Designing a minibinder against acyl carrier protein

Our target is bacterial acyl carrier protein, which ferries growing acyl chains between biosynthetic enzymes. The site spans helices and neighboring loops, with hydrophobic side chains flanked by acidic and basic ones.

The target sequence is: MSDQEILDKLRTILHDTFEIEVTRVTPEAQLFADLDLDSIDAVDLAIQLQKLTGKRIQPQDFKDIRSVADVISAVHRLMAV

We start from this 66-residue minibinder: PSPAEERERIQRAVIEALRENRERLRRLGAAGRKALADEILERVMGPRPTPSEQELREIVLRLIAQ

Every effect we discuss comes from a computer's assessment of a predicted interface, so neither structures nor outcomes are measured. The binder meets the target with its first and third helices. We compare each variant with the current lead, initially the starting design.

We begin with R19W/S52D/R62W. The binder's Arg19 forms salt bridges with target Asp41 and Asp44, its Ser52 grazes target Arg56, and its Arg62 rests on target Pro59, hydrogen bonding to the backbone. Predicted affinity falls. The new Asp52 pairs with target Arg56, and binder Trp62 covers more surface, but binder Trp19 trades its salt bridges for contact with target Ile40. That trade, with packing lost elsewhere, may outweigh the gains.

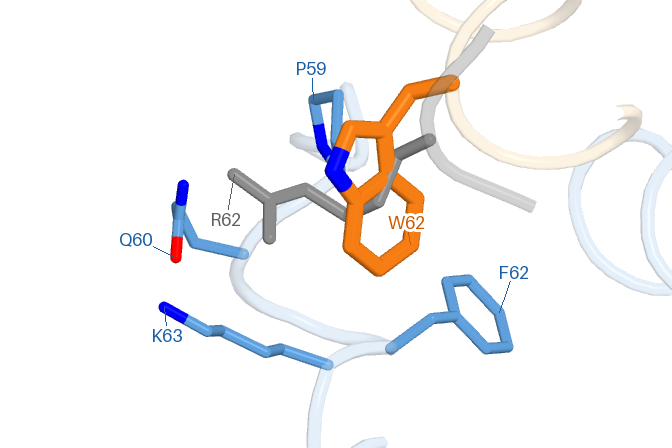
R62W beside target Pro59, Phe62 and Lys63, with the old side chain gray, the new one orange and target residues blue. Dashes in these pictures mark polar contacts in a single prediction; the text goes by what most predictions agree on, which may be fewer bonds.

Next comes K34A/V60I/L63H. The binder's Lys34 has no stable contact, its Val60 touches target Val43, and its Leu63 lies against target Ala42 and Val43, with a backbone hydrogen bond to target Ser39. This variant ranks lower. The histidine keeps only the valine contact, a plausible cause that we cannot separate from the other substitutions.

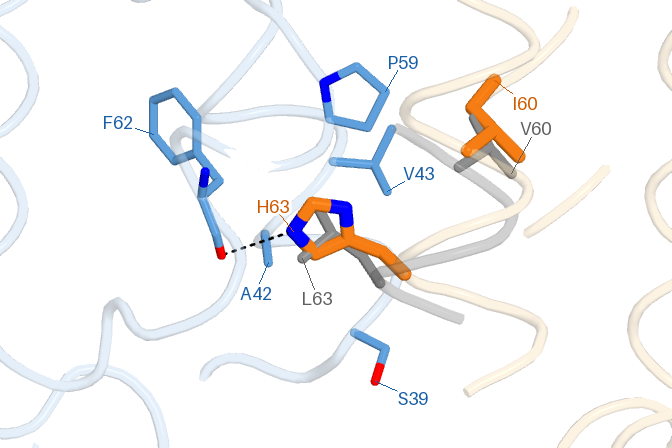
L63H and V60I near target Ser39, Ala42 and Val43.

In E16R/E58D/R62F, binder Glu16 starts without a steady partner, while binder Glu58 and Arg62 both lean on target Pro59. Predicted affinity rises, and this becomes the current lead. The new Asp58 and Phe62 keep the proline contact, and the ring also reaches target Lys63. An aromatic face may suit the nonpolar carbons of proline and lysine, though this variant alone cannot assign credit.

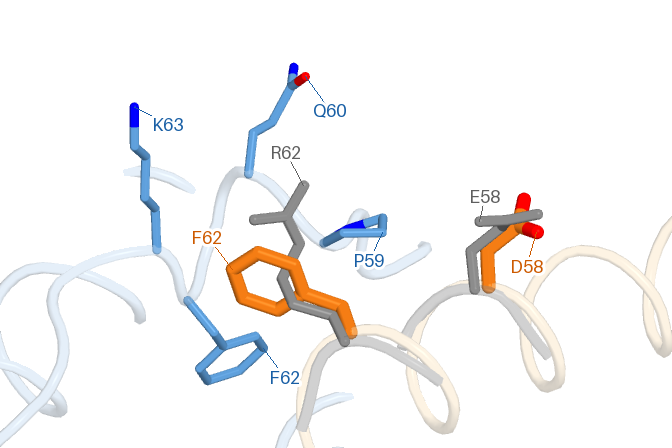
R62F and E58D near target Pro59, Phe62 and Lys63.

Now consider R19L/R22A/I59L. The two arginines pair with the target's acidic patch of Asp38, Asp41 and Asp44, and the isoleucine touches target Ile57 and Pro59. The combination is predicted to be deleterious. Both arginines' salt bridges disappear, and binder Leu59 retains only target Ile57, so poorer charge pairing and packing may both contribute.

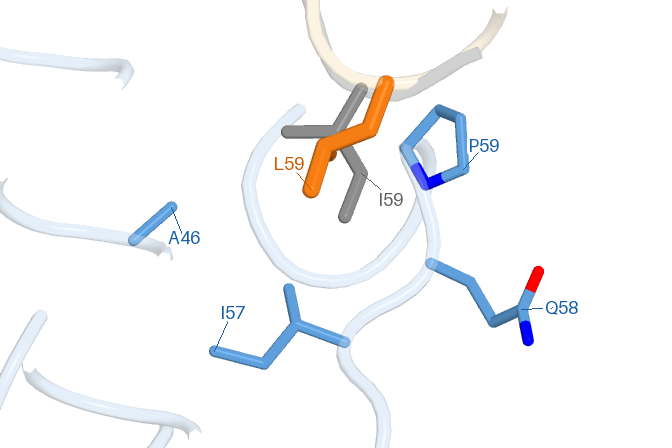
I59L among target Ala46, Ile57 and Pro59.

L18E changes a single first-helix leucine that sits against target Ile40. Predicted affinity falls sharply, and the binder can no longer be placed reliably. The likely reason is the cost of pressing a charge against a hydrophobic surface with acidic neighbors.

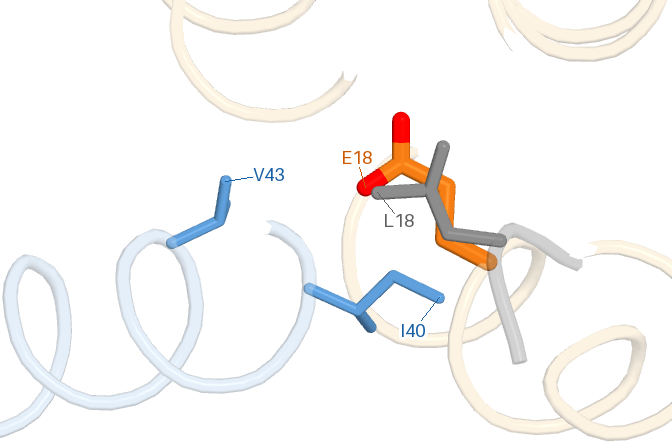
L18E beside target Ile40 and Val43.

F62W enlarges the binder ring that touches target Pro59 and Lys63. Predicted affinity decreases. Tryptophan keeps the lysine but loses the proline, suggesting that fit matters more here than ring size.

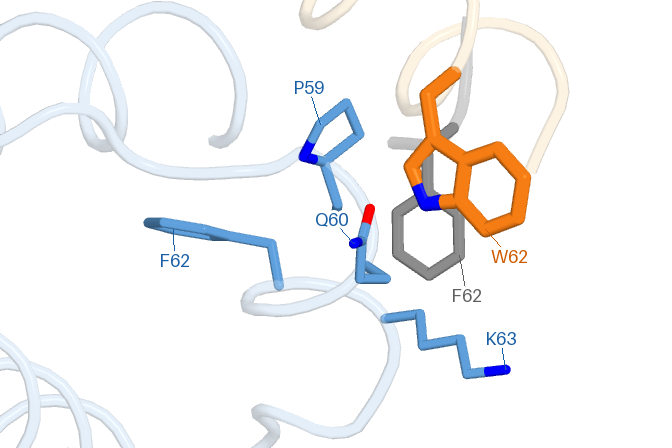
F62W near target Pro59, Phe62 and Lys63.

F62R swaps that same ring, on target Pro59 and Lys63, for the original arginine. The variant ranks lower. Arginine reaches only the proline, although binder Arg26 gains a salt bridge with target Asp38. Because only this position reverts, we have evidence that phenylalanine contributes to the earlier gain.

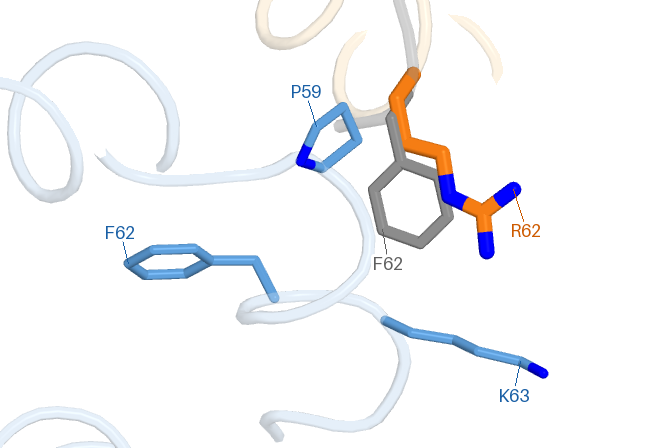
F62R beside target Pro59, Phe62 and Lys63.

We turn to I15L/L25F/D58A. The binder's Ile15 contacts target Val43, Asp44 and Ile47, its Leu25 meets target Ile40, and its Asp58 meets target Pro59. Predicted affinity increases, and all three substitutions enter the current lead. Each keeps its partners, while binder Phe62 and Leu63 now both reach the target's own Phe62. Better hydrophobic seating may offset a salt bridge and some packing lost elsewhere, but no single substitution can take the credit.

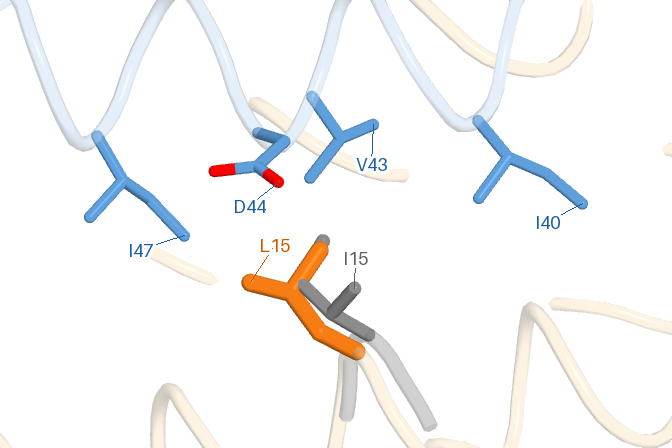
I15L among target Val43, Asp44 and Ile47.

L18P/I59V/F62N replaces a leucine on target Ile40 and Val43, an isoleucine on target Ile57, and the ring on target Pro59, Phe62 and Lys63. It ranks far lower, with no dependable model of the complex. Proline probably disturbs the first helix, while the other substitutions remove hydrophobic surface.

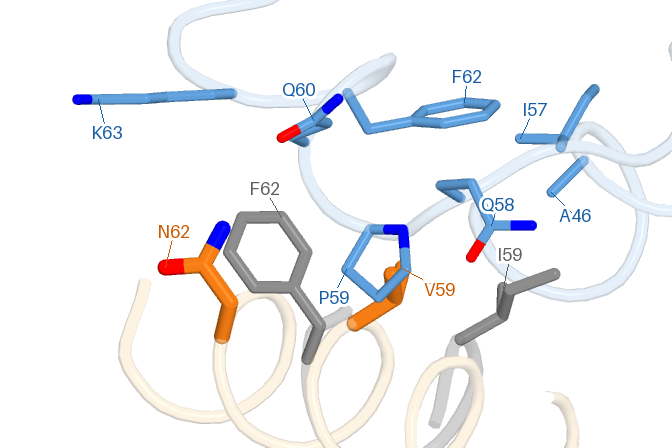
I59V and F62N, overlaid on the earlier design's pose, near target Ile57, Pro59 and Phe62.

In L18M/R22V/I64R, we change that leucine again, along with binder Arg22, which pairs with target Asp38 and Asp41, and binder Ile64, which touches target Ser39 and Ile40. Predicted affinity decreases steeply, and the binder's placement becomes uncertain. All three original residues contact target Ile40, so disrupted packing around it is a reasonable guess, alongside the removal of the salt bridges.

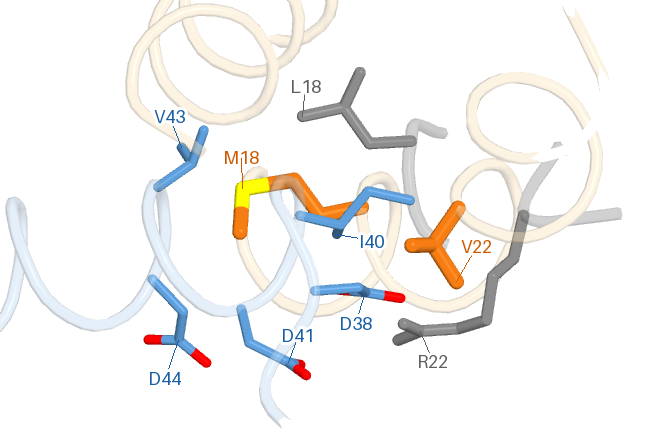
R22V and L18M, superimposed on the earlier design's pose, near target Asp38, Ile40, Asp41 and Val43.

Next is R33A/E55D/L63H. The binder's Arg33 brushes target Ser39, its Glu55 pairs with target Arg56, and its Leu63 touches target Ala42, Val43 and Phe62. The set is predicted to be neutral, and the current lead stays. Aspartate preserves the salt bridge, and histidine keeps the leucine's partners while adding a backbone hydrogen bond to target Ser39. Since histidine loses contacts in the earlier variant, its fit seems to depend on its surroundings.

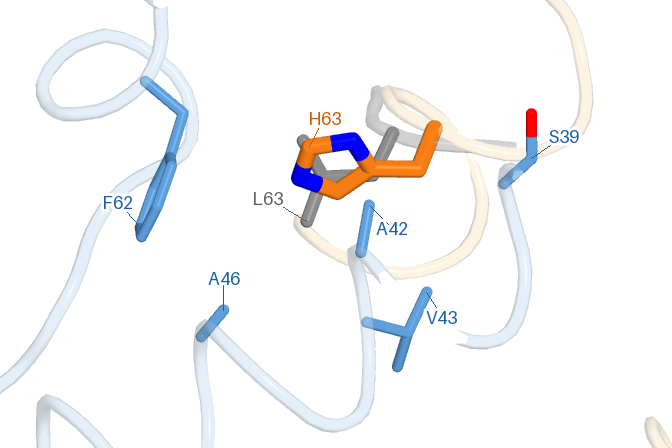
L63H among target Ser39, Ala42, Val43 and Phe62.

S52E alters a third-helix serine with no lasting target contact. Predicted affinity is essentially unchanged, and we keep serine. The glutamate finds no steady partner either, which probably explains the result.

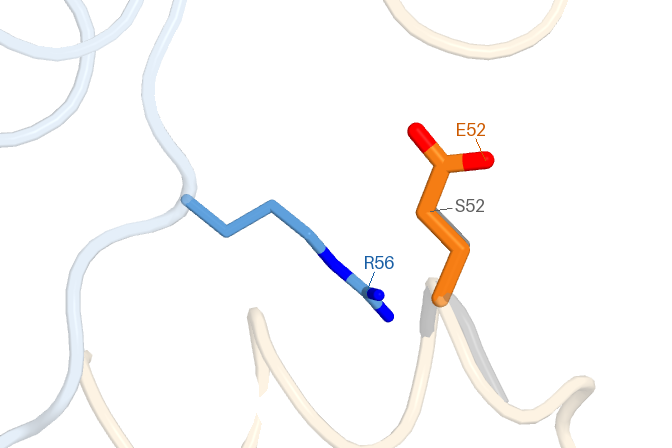
S52E shown with target Arg56.

L18F/R33I/E55Y revisits the leucine on target Ile40 and Val43, the arginine near target Ser39, and the glutamate paired with target Arg56. It is predicted to be strongly deleterious. Binder Phe18 loses target Val43, and binder Tyr55 still touches the target arginine but cannot form a salt bridge. Several third-helix contacts also vanish, so the bulky rings may unsettle the overall fit.

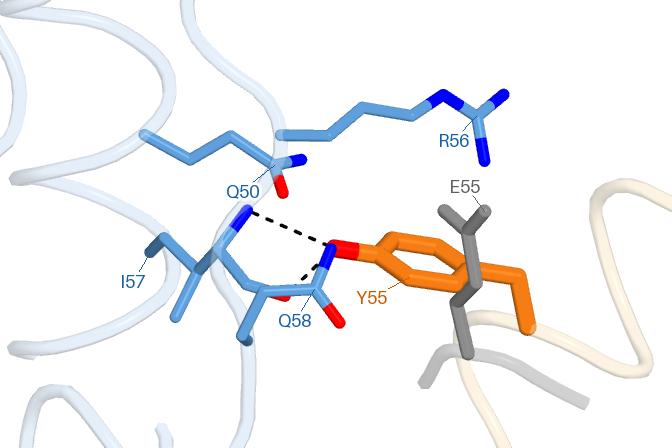
E55Y near target Gln50, Arg56 and Ile57.

With R22M/R33H/I59S, we change the arginine paired with target Asp38 and Asp41, the arginine grazing target Ser39, and the isoleucine on target Ile57. Predicted affinity falls a long way. Methionine maintains contact with target Ile40 but offers no charge, and serine only skims the target. Both losses plausibly matter.

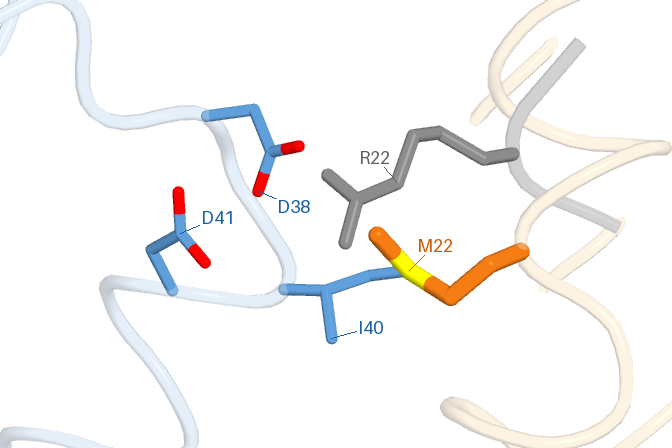
R22M beside target Asp38, Ile40 and Asp41.

R7E reverses the charge of a first-helix arginine lying close to target Arg56. The substitution is predicted to be beneficial and joins the current lead. Binder Glu7 forms a salt bridge with that target arginine, apparently turning repulsion into attraction, and binder Leu63 regains its backbone hydrogen bond to target Ser39.

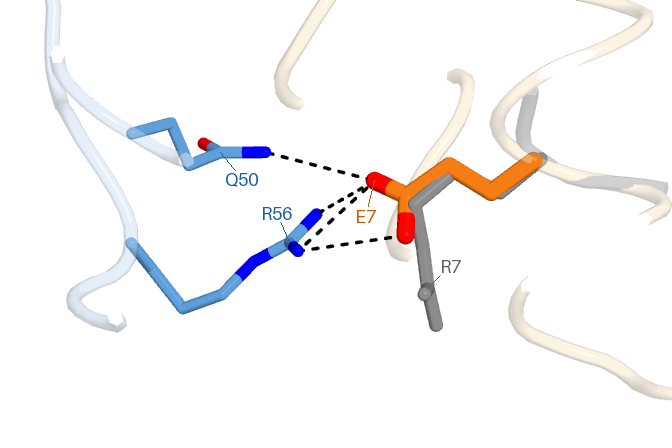
R7E near target Gln50 and Arg56.

Now take Q11Y/L15N/F62I. The binder's Gln11 touches target Ile47, its Leu15 spans target Val43, Asp44 and Ile47, and its Phe62 meets target Pro59, Phe62 and Lys63. This variant ranks much lower. Tyrosine adds a hydrogen bond to target Gln50, but asparagine loses both hydrophobic partners and isoleucine misses target Phe62. The new hydrogen bond seems unable to replace that packing.

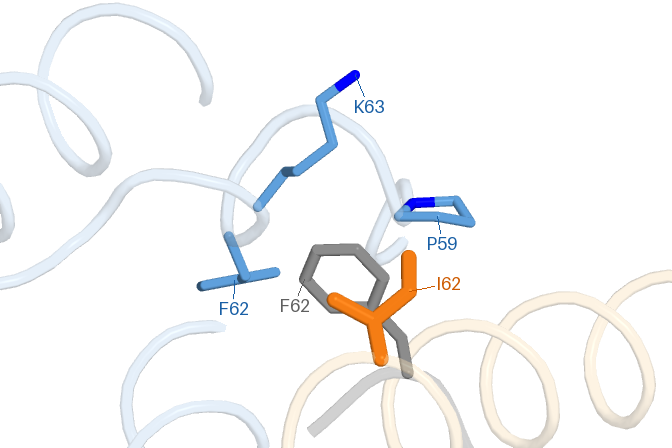
F62I beside target Pro59, Phe62 and Lys63.

The best design overall carries R7E/I15L/E16R/L25F/E58A/R62F. Its predicted affinity is far higher than that of the starting design, and its interface is modelled with confidence.

Its sequence is: PSPAEEEERIQRAVLRALRENRERFRRLGAAGRKALADEILERVMGPRPTPSEQELRAIVLFLIAQ

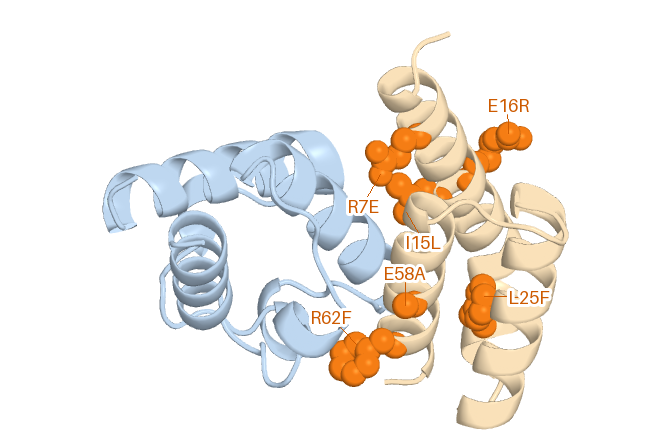
The final complex, with the target pale blue, the binder pale orange and side chains that differ from the start as orange spheres.

So what does this target want? The predictions favor aliphatic side chains along the target's Ile40, Val43 and Ile47, supplied by binder Leu15 and Leu18 and supported by binder Leu56, Val60, Leu63 and Ile64. They favor phenylalanine over tryptophan or arginine at binder position 62, against target Pro59, Phe62 and Lys63, and, less certainly, isoleucine at binder position 59, against target Ile57. Around that core they favor complementary charges, with binder Arg19 and Arg22 facing the acidic patch and acids at binder positions 7 and 55 facing target Arg56.

The clearest thing to avoid is an acid at binder position 18. Variants with several substitutions also caution against proline or an aromatic ring there, small polar residues at binder positions 15 and 59, and trading salt bridges for hydrophobic bulk.